# Mutating a nanobody against a bacterial thioesterase

The site on this bacterial thioesterase posed a mixed chemical problem: an alanine-rich helix lay beside an exposed strand edge, with charged residues around the rim. A binder had to cover nonpolar surface while accommodating backbone groups and charges that would otherwise interact with water. All structures and outcomes here came from a computational model, so the effects are plausible predictions that nobody has measured.

Target sequence: MMDGYYAVAFSAGVDAFMDRVGLDTAYRARSHGTIYTAEMHIVYLRELKAGDPLRLTGQLLGYDPKRIHLFIALHHDAENFLAATAELMLLHINQDERRVAPLPPDILTSLERLSEAHAQLPMPPQVGRKISLTR

Starting nanobody: EVQLAESGGGLVEPGGSLRLSCAASGRISRIYVMGWGRQAPGKQRELVATIAKSGETHYVDSVKGRFTISRDNAKNTVYLQMNSLKPEDTAVYYCNALYVPGPFILILSWGQGTQVTVSS

The predicted pose of the binder on its target:
């Protein structure tokens, strides 16, 4: 059960990020653009149990006209330990053409502002982590 | 802060039905997921069902086909229709919500619980 909930929580985190930058339901209806997750890398660090309070936070790692590189951290909200992380590559898709398509200027402006706000944040150590037996 | 208010628990005979409700109120910008967990005496809490804003649902195997989760997004309310109840379903049932209180931060909070007892 808890393993399945990580997927639910991270999916909600992506939705909340998309809403924050204007890629919401209204956007999809008017533009026929949507966000597709091209890659997700999850790191599990410490066990969570049903009944635990949780906190998710997002950090924009980078973007270009067609792609968004996003990091989501999941903490135990009361004990404040990092429980899991997700590193994602998101693609903007034109649903009518079923192809990667450029983000519109207003969304790119929102991403630019968020990128500037996040520029001072340290790179999370989980970003780019490969599965390996080395430390 | 958010308040989650469960209701609809009670005593029911095996094979019976109950409908649980949970309303979320307080400082909420948006709710992404609502759900139910349960805790039987002497056991750890388990997740029972979740429902996303889109309507997508997930259930623990032991309740599939018997329980149905639904939500009313306008009322910030989640429901659990519990049919064909068994003594093994006896537990305190807790509502939960994964929500945004304001700035971009999602919080999972749990309610105080409602008792469901299934016995002859």
């Amino acid at each position: 059960m808890m393993d399945g909930y990580y997927a639910v929580a991270f999916s909600a985190g992506v939705d909340a990020f998309m809403d924050r930058v204007g890629l919401d339901t209204a956007y999809r209806a008017r533009s026929h653009g949507t966000i597709y997750t091209a890659e997700m890398h999850i790191v599990y660090l410490r066990e969570l149990k049903a009944g635990d309070p949780l906190r998710l936070t997002g950090q924009l790692l980078g973007y270009d006209p067609k792609r968004i590189h996003l990091f989501i951290a999941l903490h135990h909200d009361a004990e404040n330990f990092l429980a899991a992380t997700a590193e994602l590559m998101l693609l903007h898709i034109n649903q009518d053409e079923r192809r990667v398509a450029p983000l519109p200027p207003d969304i790119l402006t929102s991403l630019e502002r968020l990128s500037e706000a996040h520029a001072q944040l340290p790179m999370p150590p989980q970003v780019g982590r490969k599965i390996s037996l080395t430390r | 802060e958010v308040q989650l208010a469960e209701s609809g628990g009670g005593l029911v005979e095996p094979g019976g039905s109950l409908r649980l409700s949970c309303a979320a109120s307080g400082r909420i910008s948006r709710i992404y997921v609502m759900g139910w967990g349960r805790q039987a005496p002497g056991k750890q809490r388990e997740l029972v069902a979740t429902i996303a804003k889109s309507g997508e649902t997930h259930y623990v195997d032991s309740v599939k086909g018997r329980f149905t989760i639904s939500r009313d997004n306008a009322k910030n309310t989640v429901y659990l229709q519990m049919n064909s109840l068994k003594p093994e379903d006896t537990a305190v049932y807790y509502c939960n919500a994964l929500y945004v209180p304001g700035p971009f931060i999602l919080i999972l909070s749990w309610g105080q619980g409602t008792q469901v007892t299934v016995s002859s």

Numbering runs sequentially along each chain, without an antibody numbering scheme. Every mutation was in the nanobody, and each mutant was compared with the parent sequence, meaning the best design up to that point.

## Mutant 1

Arg30Pro, Tyr59Ile and Leu108Tyr together were predicted to be very harmful. Proline removed a CDR1 salt bridge to target Asp19, while position 59 in CDR2 made no steady contact before or after. In CDR3, Tyr108 kept leucine's contacts with target Tyr5 and Leu54 and added Val8. The lost charge, proline's rigidity or tyrosine's bulk could each have contributed.

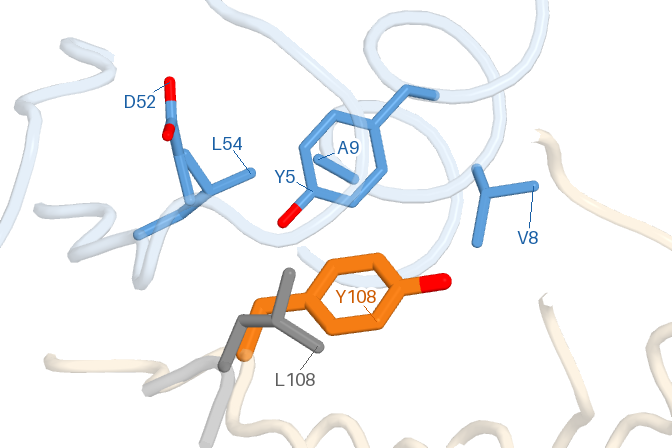
Leu108Tyr, with the old side chain in gray, the new one in orange, and target residues including Tyr5, Val8 and Leu54 in blue. Only one of the repeated predictions is pictured each time, with dashes for its possible hydrogen bonds; only those that persist from model to model count as bonds in the text.

## Mutant 2

Combining Tyr32His, Val33Ser and Phe104Ser was far inferior by the score. The model could not place this mutant reliably. In CDR1, Tyr32 had covered target Ala12, Asp15 and Ala16 and hydrogen-bonded to Asp19, while Val33 had rested on target Val8. Phe104 in CDR3 had only grazed the strand. More polar side chains probably covered the helix poorly.

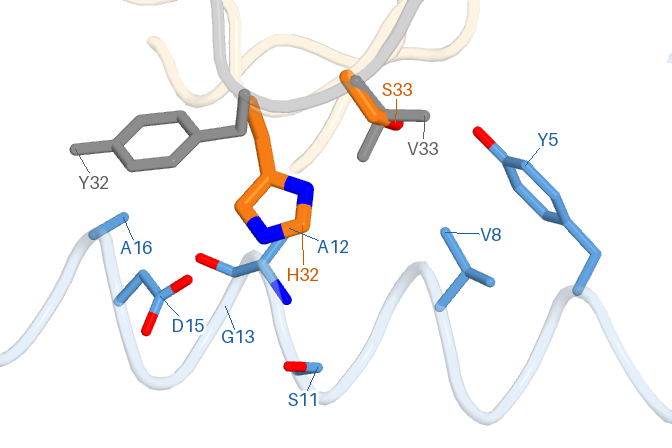
Tyr32His and Val33Ser, overlaid on the parent's pose, near target Val8, Ala12, Asp15 and Ala16.

## Mutant 3

Phe104Val with Leu108Met was predicted to be harmful. Position 104 exchanged light contact with target Thr57 and Gly58 for light contact with Arg20. Met108 kept the packing on target Tyr5 and Leu54 and the backbone hydrogen bond to Leu54, so the contacts offered little explanation.

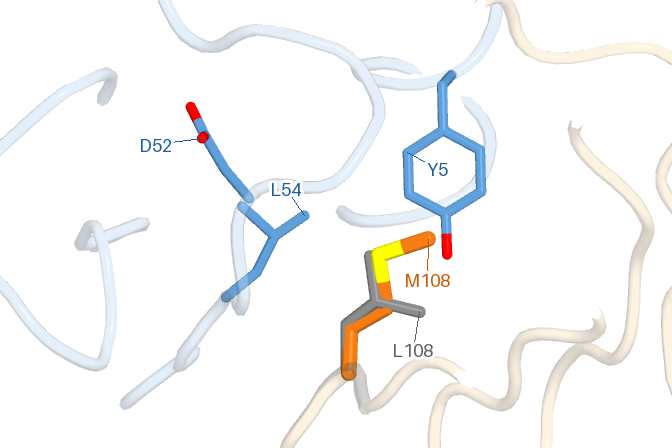
Leu108Met beside target Tyr5, Asp52 and Leu54.

## Mutant 4

The mutant carrying Tyr32Phe and Leu98Met was inferior by the score. Phe32 stayed on the helix but lacked the hydroxyl that had bonded to target Asp19. Met98 in CDR3 touched target Ala9, as leucine had. Binder Lys53 also lost its salt bridge to target Asp19, and binder Leu106 lost target Ala16. Neither mutation could be blamed individually.

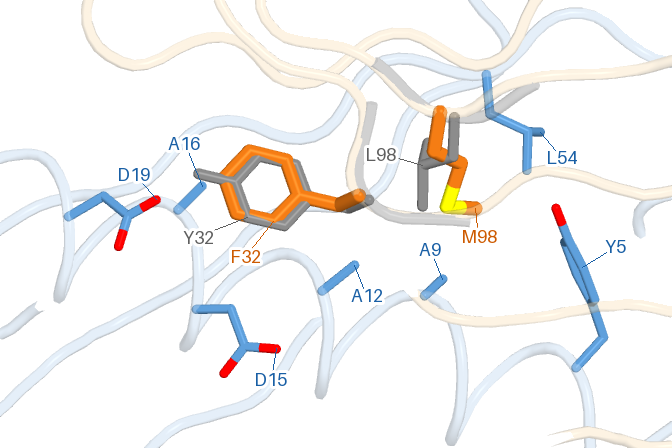
Tyr32Phe and Leu98Met near target Ala9, Ala12, Asp15, Ala16 and Asp19.

## Mutant 5

Arg30Asn and Pro103Asp were jointly predicted to be helpful, and this mutant became the parent sequence. Asn30 only brushed target Asp19, which lost its salt bridges to binder positions 30 and 53. Position 103 in CDR3 had no steady contact as either residue. The contacts did not explain the gain, but suggested that those salt bridges were dispensable.

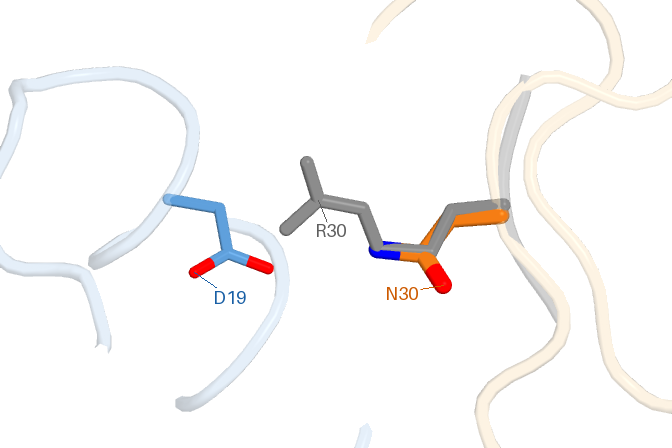
Arg30Asn beside target Asp19.

## Mutant 6

Ile107Val was predicted to be harmless, with no real gain, and was not retained. Isoleucine at this CDR3 position had lain against target Arg55, whereas the shorter valine grazed Leu54, Arg55 and Asp77. Close packing here apparently mattered little.

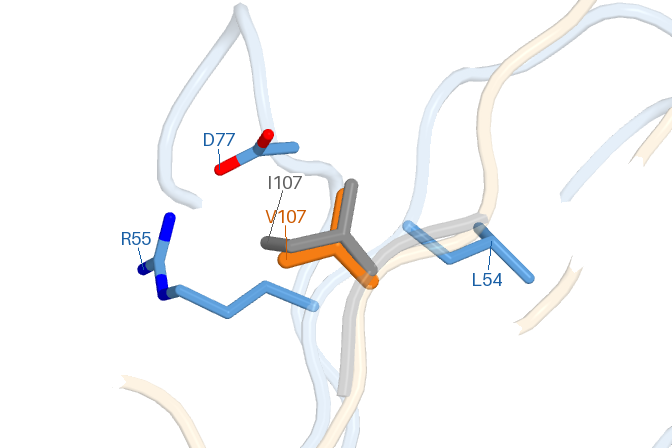
Ile107Val near target Leu54, Arg55 and Asp77.

## Mutant 7

Tyr32Ile with Ile107Trp was far inferior by the score. No dependable binding position emerged. Isoleucine branches close to the backbone and may have fitted poorly where tyrosine had covered the helix, or tryptophan may have been too bulky beside target Arg55.

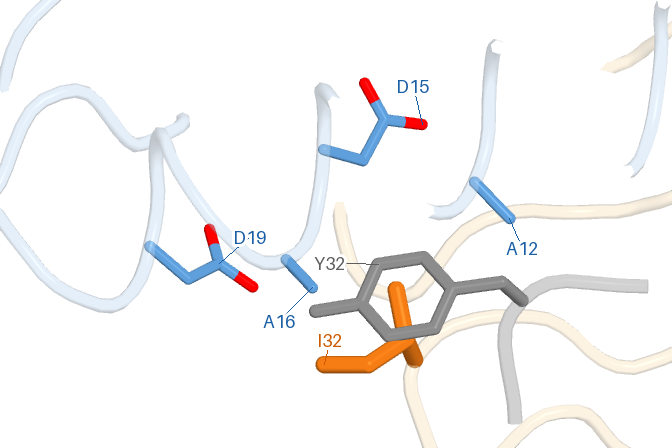
Tyr32Ile near target Ala12, Asp15, Ala16 and Asp19.

## Mutant 8

Val33Ile, Ile105Ala and Leu106Lys were predicted to be very harmful in combination, and the complex became uncertain. Val33 had touched target Val8, and Ile105 in CDR3 had lain against target Arg55 and Thr57. Leu106 had packed on target Ala12, Ala16 and Leu56 while bonding to the Leu56 backbone. Burying a charge in that nonpolar patch was a plausible cause, though it was not tested alone.

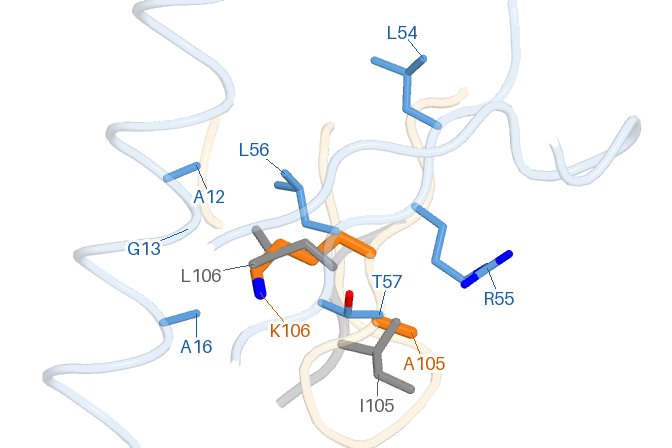
Leu106Lys and Ile105Ala near target Ala12, Ala16, Arg55, Leu56 and Thr57.

## Mutant 9

The pair Leu98Val and Ile107Ala was far inferior by the score, leaving the nanobody without a reliable placement. Leu98 had reached target Ala9, and Ile107 had reached Arg55. Shortening both may have removed too much packing or loosened CDR3.

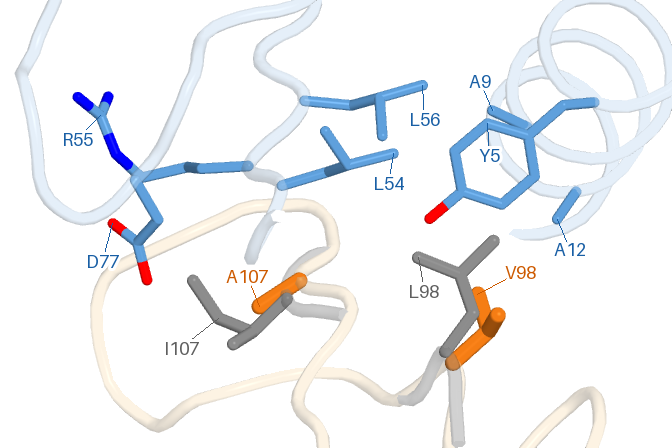
Leu98Val and Ile107Ala near target Ala9, Arg55 and Leu56.

## Mutant 10

Ala52Met was superior by the score and entered the parent sequence. Alanine at this CDR2 position had made no steady contact, but methionine reached target Val8. Binder Leu106 also gained target Gly13, while binder Thr50 lost target Tyr5. The longer, flexible side chain probably helped by covering more nonpolar helix surface.

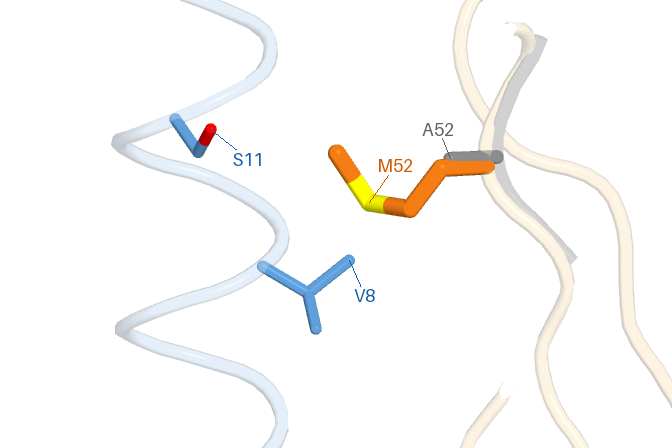
Ala52Met beside target Val8 and Ser11.

## Mutant 11

Ile107Lys left the score about level and was not carried forward. Lysine traded packing on target Arg55 for a salt bridge to Asp77, and binder Leu106 lost target Gly13. Position 107 thus tolerated a charge, perhaps because it was exposed to water, which would also limit a salt bridge's value.

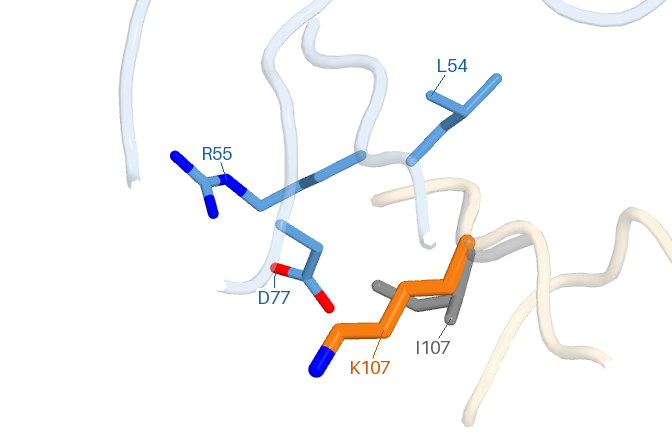
Ile107Lys near target Arg55 and Asp77.

## Mutant 12

Tyr32Met was predicted to be harmless but no improvement, so tyrosine stayed. Methionine kept the packing on target Ala12, Asp15 and Ala16 without the hydrogen bond to Asp19. That bond was apparently optional when the side chain could mold itself to the helix.

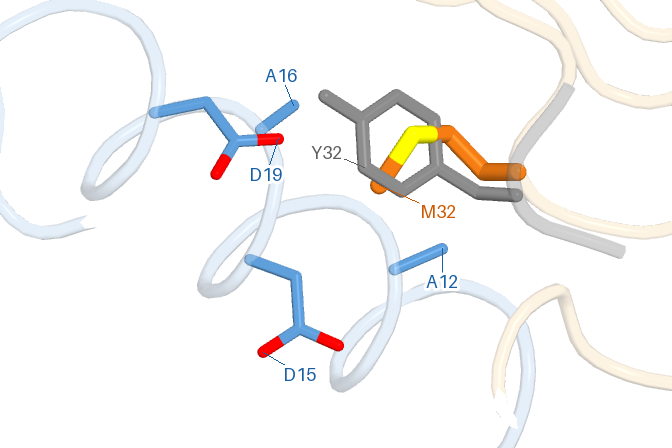
Tyr32Met near target Ala12, Asp15, Ala16 and Asp19.

## Mutant 13

Val100Asp, Phe104Gly and Leu106His, all in CDR3, were predicted to be very harmful together. The model found no convincing arrangement. In the parent, Val100 had grazed target Ala16, Phe104 had settled against target Ala16, Phe17, Arg20 and Gly58, and Leu106 had bridged helix and strand. Removing one ring and making two positions polar probably undermined this hydrophobic cluster.

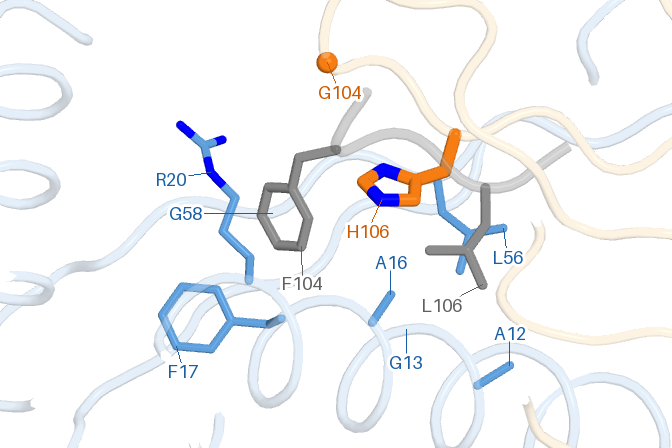
Leu106His and Phe104Gly near target Ala12, Ala16, Phe17, Arg20 and Leu56.

## Mutant 14

With Tyr59Ser, Leu106Arg and Leu108Arg, the mutant was far inferior by the score and could not be positioned with confidence. Tyr59 had made no steady contact, but the leucines had packed on and backbone-bonded to target Leu56 and Leu54, respectively. Arginines were probably costly to bury there and may have disrupted the strand pairing.

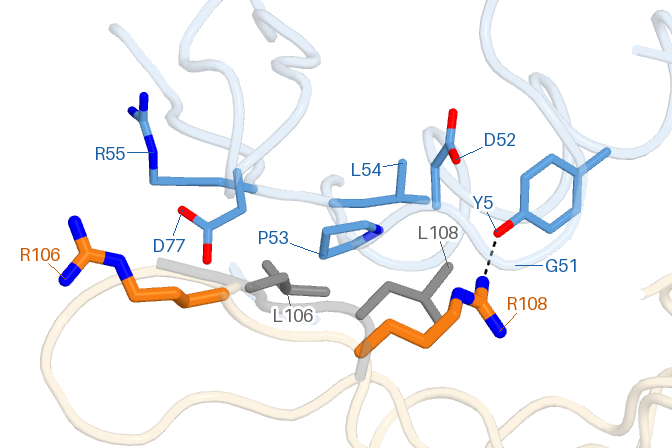
Leu106Arg and Leu108Arg near target Tyr5, Leu54 and Arg55.

## Mutant 15

Tyr32Trp alone was predicted to be very harmful. Tryptophan touched target Ala12, Asp15, Ala16 and Asp19 but made no hydrogen bond, and binder Thr50 regained target Tyr5. Because methionine had managed without that bond, the large, rigid ring was the likelier problem.

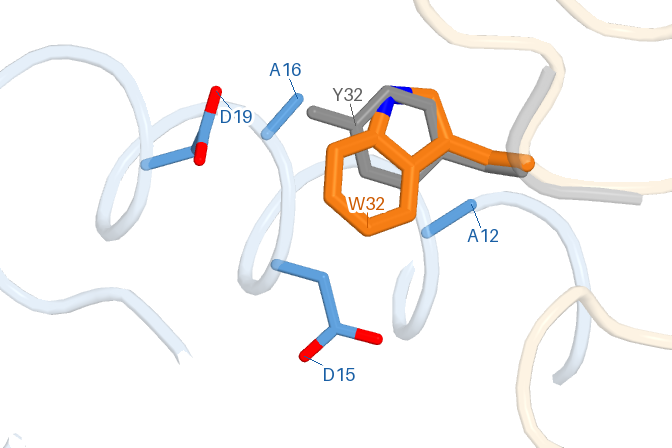
Tyr32Trp near target Ala12, Asp15, Ala16 and Asp19.

## Mutant 16

Tyr32His on its own was inferior by the score. Histidine retained target Ala12, Asp15 and Ala16 but lost the bond to Asp19. Binder Thr50 and His58 gained target Tyr5 and Val8, respectively, while binder Leu106 lost target Gly13. A polar ring probably suited the alanine surface less well than tyrosine or methionine.

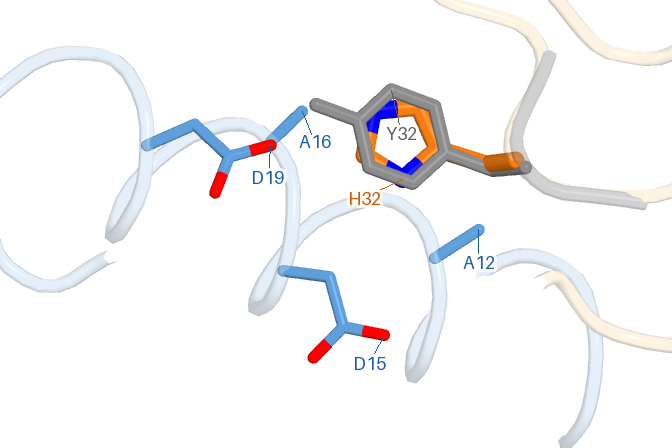
Tyr32His near target Ala12, Asp15, Ala16 and Asp19.

## Mutant 17

Asn30Lys, Pro101Ala and Phe104Leu together were predicted to be helpful and were all kept. Lys30 restored a salt bridge to target Asp19, while position 101 in CDR3 remained without steady contact. Leu104 kept target Phe17, Arg20 and Gly58, exchanged Ala16 for Leu114, and added a backbone hydrogen bond to Gly58. Binder Leu106 lost target Gly13. Longer strand pairing may have helped, but no mutation was isolated.

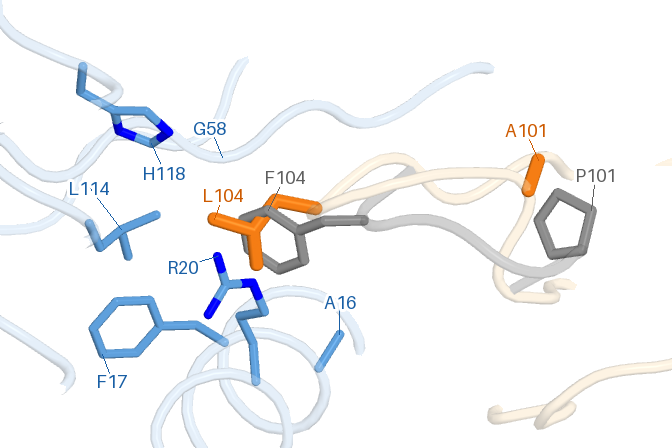
Phe104Leu and Pro101Ala near target Phe17, Arg20, Gly58 and Leu114.

## What the predictions favored

Mutant 17 was the best design, far superior to the start by the score, and its interface was modelled with confidence. Relative to the start, it carried Arg30Lys, Ala52Met, Pro101Ala, Pro103Asp and Phe104Leu. In its final model, binder Asp103 formed a salt bridge with target Arg20, while Met52 no longer showed steady contact.

Final nanobody: EVQLAESGGGLVEPGGSLRLSCAASGRISKIYVMGWGRQAPGKQRELVATIMKSGETHYVDSVKGRFTISRDNAKNTVYLQMNSLKPEDTAVYYCNALYVAGDLILILSWGQGTQVTVSS

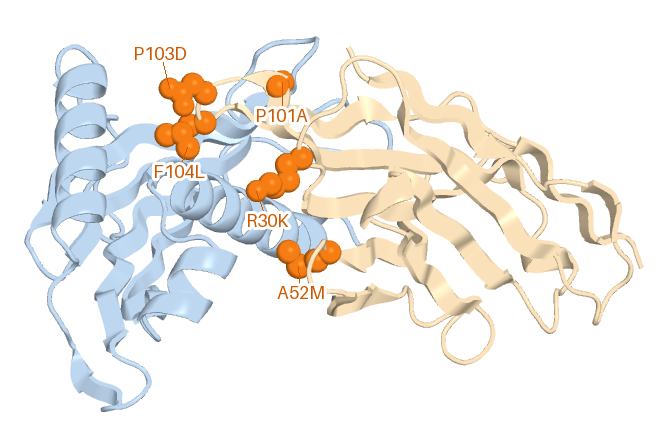
The final complex, with the target in pale blue, the binder in pale orange and side chains that differ from the start as orange spheres.

The predictions favored a CDR3 paired with the target's strand edge, with leucines at 104, 106 and 108 bonding through their backbones to target Gly58, Leu56 and Leu54 and packing on nearby nonpolar surface. Binder Val33 and Leu98 covered target Val8 and Ala9, while framework Arg45, Leu47 and Trp110 rested on the loop around target Ala50.

On the helix, the model preferred tyrosine or methionine at binder position 32, and methionine over alanine at 52. Position 107 accepted isoleucine, valine or lysine, and salt bridges at the rim appeared optional. The predictions argued against tryptophan or histidine at 32 and, on evidence from combined mutations only, against charged or polar side chains at 106 and 108 or shortening 98 and 107 together.